Client: The target is an antitoxin, with this sequence: MDSKQLLDRITINPEVMIGKPTIRGLRITVEQILKALAAGITVQELLEDYPELEPEDIQAVLLYAAELVSEEQVFEVGTGT

The starting antibody Fv, numbered sequentially along its heavy (H:) and light (L:) chains, is: VH: QVQLQESGPGLVKPSETLSLTCTVSGFLSDVALWHWVRQAPGKGLEWLGVINDKGGTQYNTPFTSRLTISVDTSKNQFSLKLSSVTAADTAVYYCAREEMGTFQHWGQGTLVTVSS VL: EIVLTQSPDFQSVTPKEKVTITCRASQSVGRSLHWYQQKPDQSPKLLIKHATVLVSGIPSRFSGSGSGTDFTLTINSLEAEDAATYYCQQLSPRSLTFGQGTKLEIK

Structure prediction before any mutation:
Amino acid sequence: MDSKQLLDRITINPEVMIGKPTIRGLRITVEQILKALAAGITVQELLEDYPELEPEDIQAVLLYAAELVSEEQVFEVGTGT
Amino acid sequence: QVQLQESGPGLVKPSETLSLTCTVSGFLSDVALWHWVRQAPGKGLEWLGVINDKGGTQYNTPFTSRLTISVDTSKNQFSLKLSSVTAADTAVYYCAREEMGTFQHWGQGTLVTVSS
Amino acid sequence: EIVLTQSPDFQSVTPKEKVTITCRASQSVGRSLHWYQQKPDQSPKLLIKHATVLVSGIPSRFSGSGSGTDFTLTINSLEAEDAATYYCQQLSPRSLTFGQGTKLEIK
């Protein structure tokens, strides 16, 4: 799966969820999905409960979060080896 | 268990400002969006607007000039002010929590009557 | 603005019968169409989310179908407690609207 194609699923629009990152313009935020997963809700449960979601959306959410964590480059992991 | 409860004056004079507060049990500090919806007697539901925990708002177009929604996260409250009210603003006012596009949690509603 | 038009506005119904309520959107809303029940002097209660998903705790006699512009709420084998007003609701990026409501009364 192309990372750029996955990240294109993440949308930021001031008129949707007041500008929070959302999934393909739906009223479902990246944060909502991450917190659901952190609470132990499975991907299968999310897809069943929200039929507009696609499996690639979950991948996109995780990749987006990983990119944000990577941008928090206030330290370097010391591997000078 | 999210619970919402509306509070405020039940009677407001024409031309004055209608002011309501919604108190949320638990935290007002997460991913949810917080809405005001009203229902005139014998009529259907009408969406007024929404606020997030950071104070960002979106209002239904007919109300943009008269409506202010605000949030106080330290008190777990969000509030409604509707200025220049008329009898047409008489309604039951509900606060509701949006969760992924739906309103699963509603307050019990409070009737506000606009009358001299 | 997306207008939701429900049909019928009112229906007098007999217990045990199948009841169908329709909601038509003026523009496609995909599956972002939800159904609520409201009894007198109560707040609305979510029944069906995302057109077809039955909310936990709602009796299985309720079901939803449709996508795009045409949606249906079905009550298989109506019970007396189902006398209420039913609303469809959409939530598009720029608007949130409710249908005008469908009132069901028991004969």

Consultant: Every structure and binding effect here is computed rather than measured.

Client: True or false: H:Leu33→Ile weakens predicted binding.

Consultant: True, it is predicted to weaken. This CDR-H1 leucine rests against target Met17, and isoleucine yields no reliable pose. Both are hydrophobic, so branching nearer the backbone may be the problem.

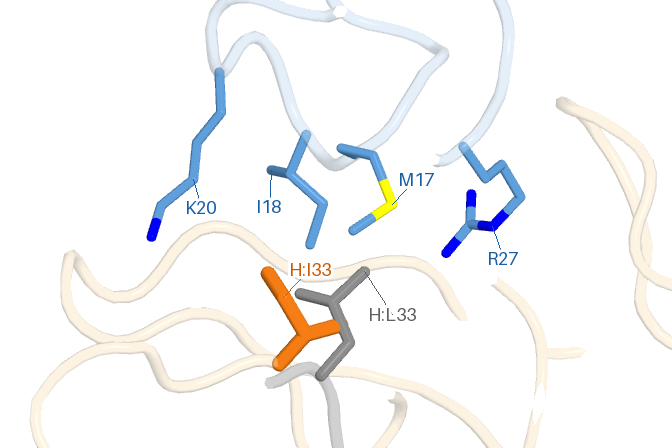
H:Leu33→Ile near target Met17 and Ile18, with the old side chain gray, the new one orange and target residues blue. Here and below, any dashes link polar atoms that lie close in one sampled model; the description keeps to bonds found in a majority of the models.

Client: Does L:Val53→Phe with L:Leu91→Asp enhance binding?

Consultant: No, it reduces predicted binding. The CDR-L2 valine contacts target Asp49 and Pro51, and the CDR-L3 leucine contacts target Arg27. The variant cannot be placed with confidence, and neither mutation can be blamed alone.

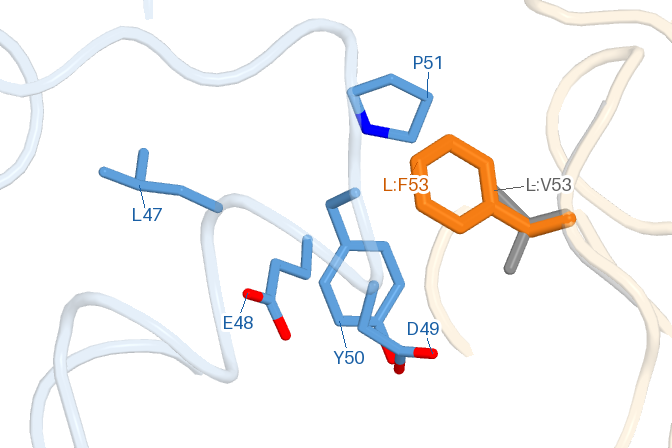
L:Val53→Phe, overlaid on the earlier pose, near target Asp49, Tyr50 and Pro51.

Client: Is H:Gly56→Arg predicted to strengthen or weaken binding?

Consultant: It is predicted to weaken it. This CDR-H2 glycine only grazes target Ile18. A long, charged side chain may fit poorly there, though no dependable pose shows how.

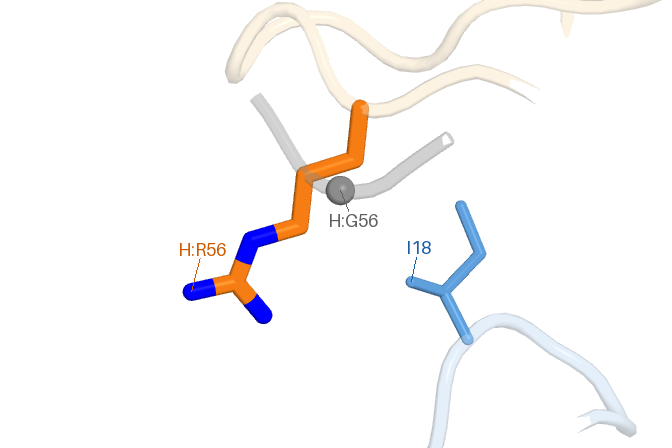
H:Gly56→Arg beside target Ile18.

Client: Is L:Leu91→Ser an upgrade over the working design?

Consultant: Yes, a predicted upgrade, and it carries forward. Leucine presses against target Arg27, while serine hardly reaches it. However, that arginine gains a backbone hydrogen bond from L:Pro93 and packing from L:Leu96. The smaller side chain may let the loop settle around it.

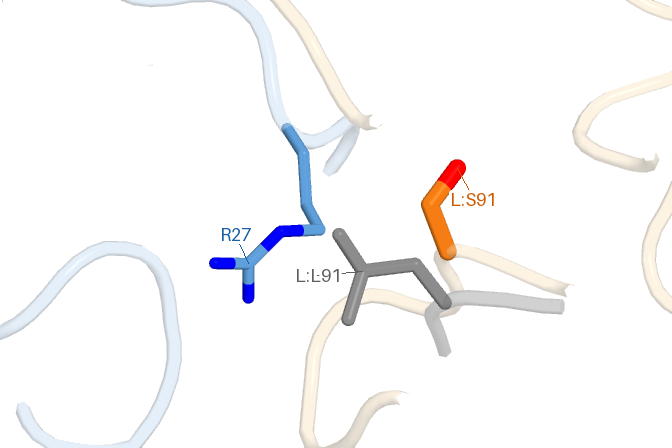
L:Leu91→Ser beside target Arg27.

Client: Tell me whether L:Ser91→Gly leaves binding better or worse than the working design.

Consultant: Worse, by prediction. Serine's faint contact with target Arg27 gives way to an uncertain pose. Shrinking evidently has limits, perhaps because glycine makes the loop too flexible.

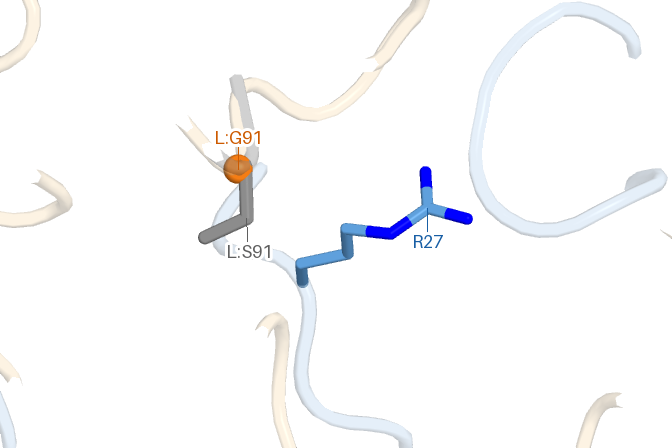
L:Ser91→Gly beside target Arg27.

Client: Suppose H:Val31→Leu and H:Gln58→Arg are introduced. What happens?

Consultant: Binding is expected to weaken. The CDR-H1 valine lies against target Glu31, Gln32 and Lys35, with a backbone hydrogen bond to Gln32. The CDR-H2 glutamine skims target Glu15 and Arg27. With two mutations and no trustworthy pose, the cause stays open.

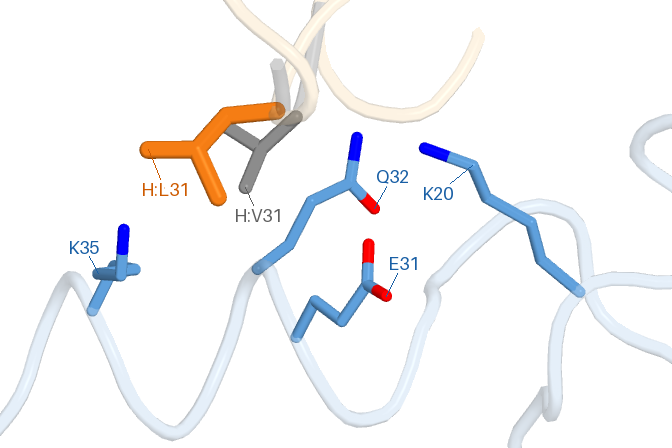
H:Val31→Leu near target Glu31, Gln32 and Lys35.

Client: True or false: L:Ser91→Arg makes a weaker binder.

Consultant: True, predicted binding is far weaker, and no convincing pose emerges. Serine sits at the edge of target Arg27, so a second arginine could bring both crowding and charge repulsion.

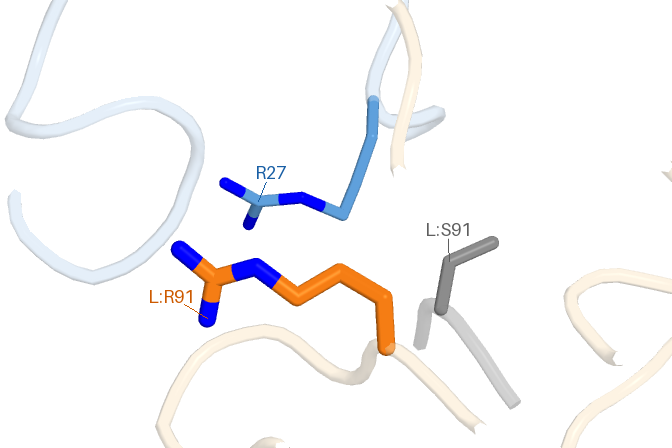
L:Ser91→Arg beside target Arg27.

Client: Does H:Asp30→Tyr with L:Ser92→Thr enhance binding?

Consultant: No, predicted binding is essentially unaltered. The CDR-H1 aspartate has a backbone hydrogen bond to target Lys20 and a salt bridge to target Lys35, but sits near the target's like-charged Glu31. Tyrosine simply leans on that Lys35, while the CDR-L3 threonine, like serine, only brushes target Arg27. H:Met100 also loses packing with target Gln32, and L:Arg94 with target Glu15. Reduced repulsion may offset the losses. Neither mutation is kept.

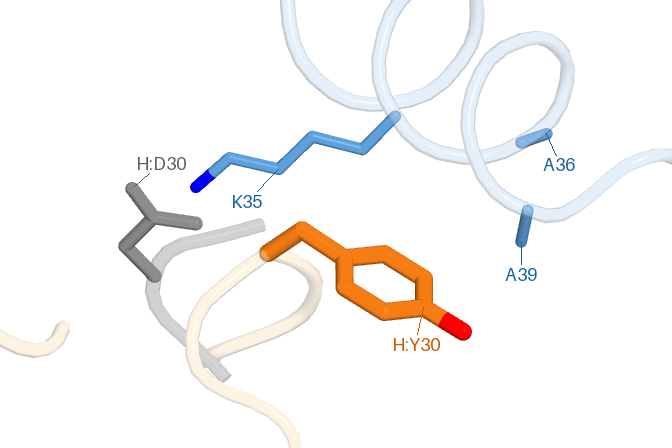
H:Asp30→Tyr near target Lys35, with the old binder overlaid on the new pose.

Client: Is L:Ser32→Arg predicted to strengthen or weaken binding?

Consultant: It is predicted to weaken it. This CDR-L1 serine hydrogen-bonds to target Glu52. Arginine could in principle pair with that acid, but it gives no reliable pose and may be too long.

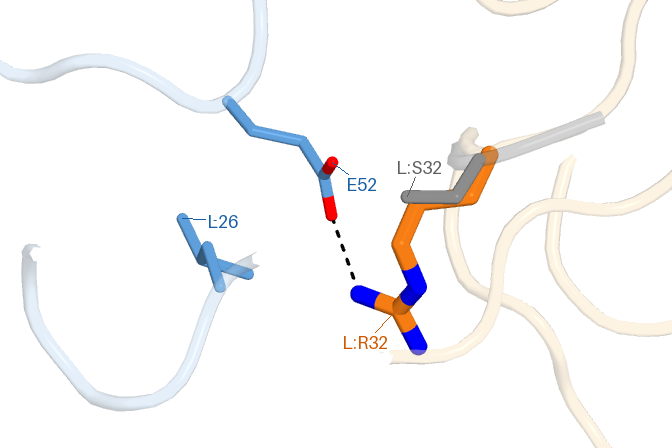
L:Ser32→Arg near target Leu26 and Glu52.

Client: Is H:Asp30→Ser an upgrade?

Consultant: No, it is a predicted sideways move, so aspartate stays. Serine keeps the backbone hydrogen bond to target Lys20 and hydrogen-bonds to target Glu31 and Lys35. Giving up both a salt bridge and a repulsion seems an even trade.

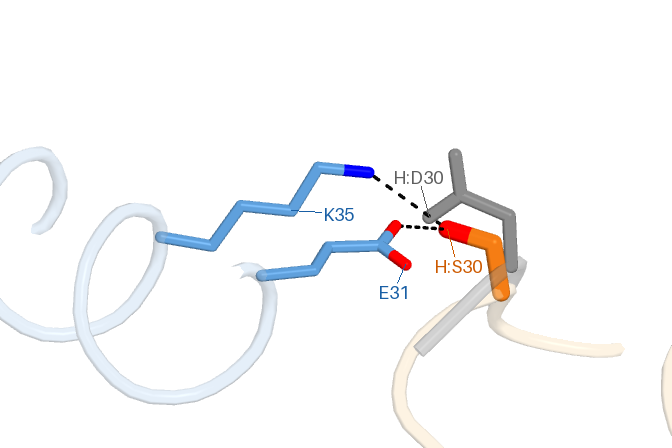
H:Asp30→Ser near target Glu31 and Lys35.

Client: Tell me whether H:Asn52→Asp with L:Arg31→Lys leaves binding better or worse.

Consultant: Far better in the predictions, and both join the working design. In CDR-H2, aspartate retains asparagine's contact with target Ile18 and adds packing and a salt bridge with target Lys20. In CDR-L1, lysine still touches target Glu52, but loses arginine's backbone hydrogen bond to it and the contact with target Pro51. The new charge pair is a plausible cause, though neither mutation appears alone.

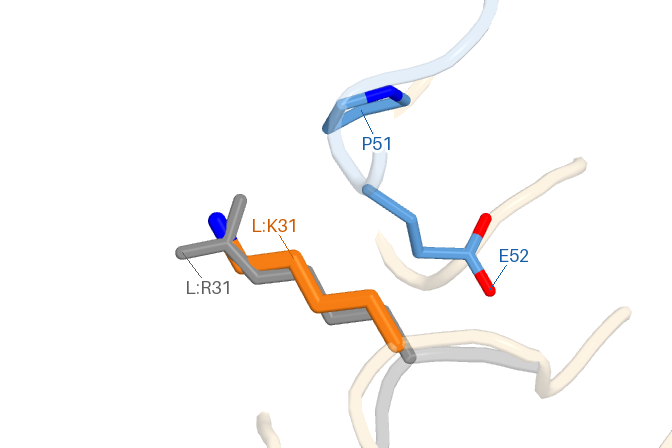
L:Arg31→Lys near target Pro51 and Glu52.

Client: Suppose L:Ser32→Arg goes into this working design. What happens?

Consultant: Binding is again expected to weaken. This time arginine lies against target Leu26 and Glu52, replacing serine's hydrogen bond to Glu52 with a salt bridge. Those contacts do not explain the decline, though accommodating a long side chain may cost more than they return.

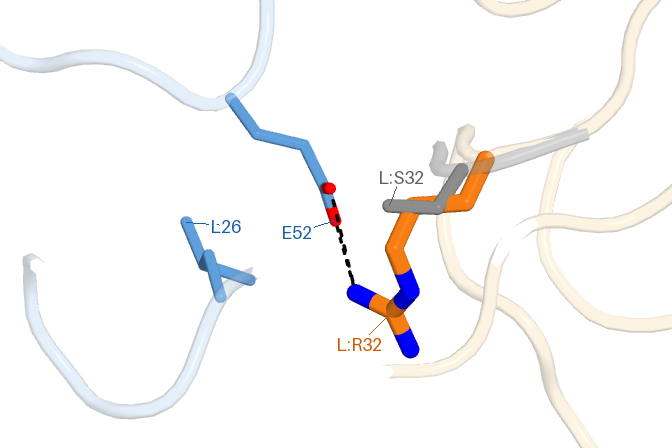
L:Ser32→Arg beside target Leu26 and Glu52.

Client: True or false: H:Gly56→Asp makes a weaker binder.

Consultant: True, computed binding weakens. Aspartate makes fuller contact with target Ile18 than glycine does. H:Val50 also reaches that isoleucine, and L:Lys31 reaches target Pro51. However, H:Lys54 now approaches the target's like-charged Lys20, and L:Lys49 loses contact with target Asp49. Since both charges fare poorly at H:56, the loop may need glycine's size or flexibility.

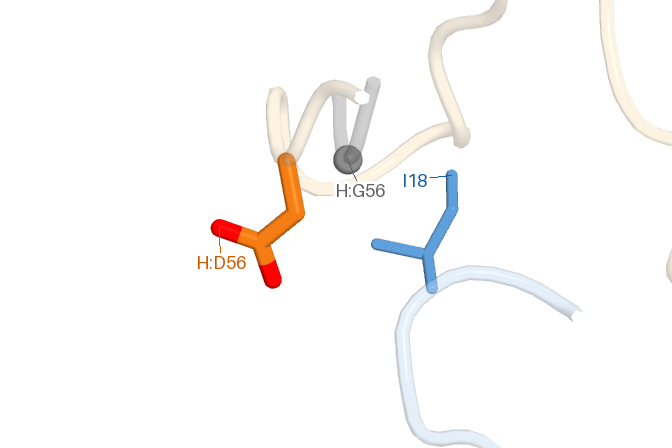
H:Gly56→Asp beside target Ile18.

Client: Does H:Asp52→Tyr with H:Met100→Val enhance binding?

Consultant: No, modelled binding barely shifts, and neither is kept. Tyrosine gives up target Lys20 and its salt bridge, keeps target Ile18 and adds target Met17. In CDR-H3, valine holds methionine's contacts with target Ile28 and Tyr50 but not Gln32. L:Leu96 also loses target Arg27. The new hydrophobic packing may compensate, but the two effects cannot be separated.

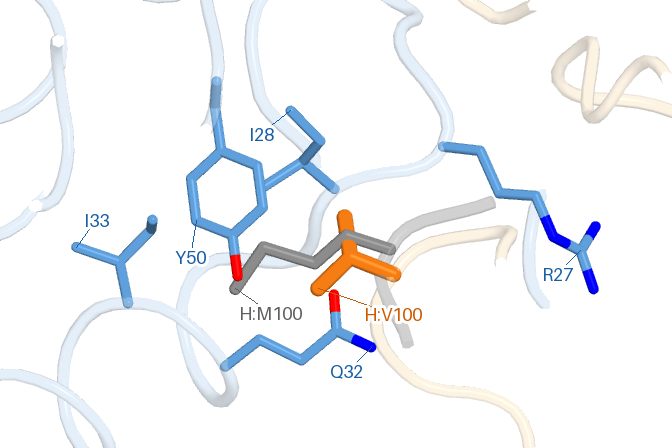
H:Met100→Val near target Ile28, Gln32 and Tyr50.

Client: Is H:Glu99→Tyr predicted to strengthen or weaken binding?

Consultant: It is predicted to strengthen it, and it carries forward. The CDR-H3 glutamate has no lasting target contact, whereas tyrosine rests on target Gln32. H:Val31 regains its backbone hydrogen bond to that glutamine, and L:Lys31 picks up target Pro51. The broad ring probably helps seat the antibody against the target helix.

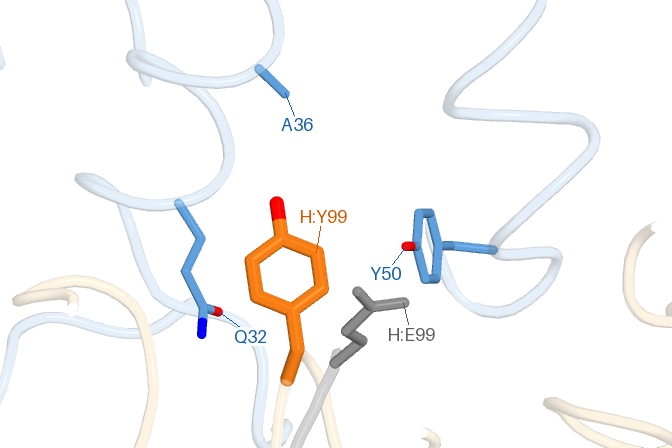
H:Glu99→Tyr near target Gln32, Ala36 and Tyr50.

Client: Is L:Ser92→Tyr an upgrade over the working design?

Consultant: No, it is a sideways move in predicted binding, so serine stays. Serine just grazes target Arg27, and tyrosine finds no steady partner, so its extra surface apparently goes unused.

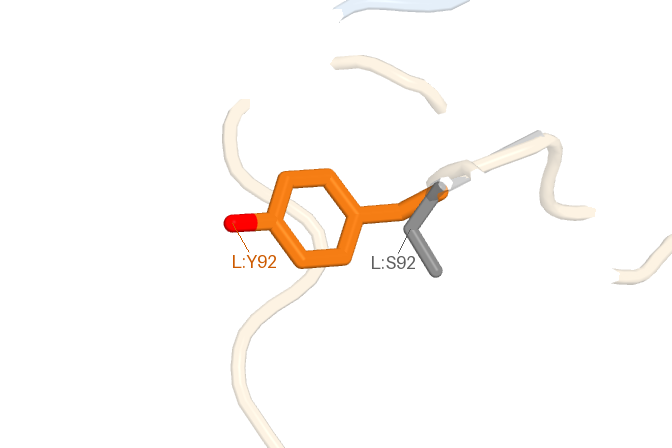
L:Ser92→Tyr, with no target residue close enough to show.

Client: Which design is best overall?

Consultant: The one carrying H:Asn52→Asp, H:Glu99→Tyr, L:Arg31→Lys and L:Leu91→Ser. It is predicted to bind far better than the start, with a confidently modelled interface. Its sequence is: VH: QVQLQESGPGLVKPSETLSLTCTVSGFLSDVALWHWVRQAPGKGLEWLGVIDDKGGTQYNTPFTSRLTISVDTSKNQFSLKLSSVTAADTAVYYCAREYMGTFQHWGQGTLVTVSS VL: EIVLTQSPDFQSVTPKEKVTITCRASQSVGKSLHWYQQKPDQSPKLLIKHATVLVSGIPSRFSGSGSGTDFTLTINSLEAEDAATYYCQQSSPRSLTFGQGTKLEIK

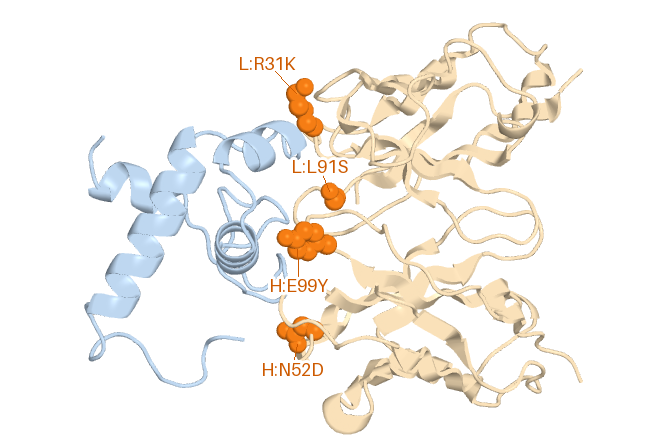
The final complex, with the target pale blue, the binder pale orange and side chains that differ from the start as orange spheres.

Client: What does this target want from a binder?

Consultant: The predictions favor a design with acids facing the target's basic loop residues: H:Asp52 at Lys20 and H:Glu98 at Arg27. Hydrophobic and aromatic side chains supply packing, with H:Leu33 on target Met17, H:Val31 and H:Tyr99 on target Gln32, and H:Met100 on target Ile28 and Tyr50. Tyrosine at H:52 with valine at H:100 does about as well. L:Lys31, L:His50 and L:Val53 cover the target's Asp49 to Glu52 stretch.

The predictions also favor small residues at three sites: L:Ser91 beside target Arg27, L:Ser32 at target Glu52 and H:Gly56 near target Ile18. They argue against arginine at any of these, and against glycine at L:91, aspartate at H:56 and isoleucine at H:33.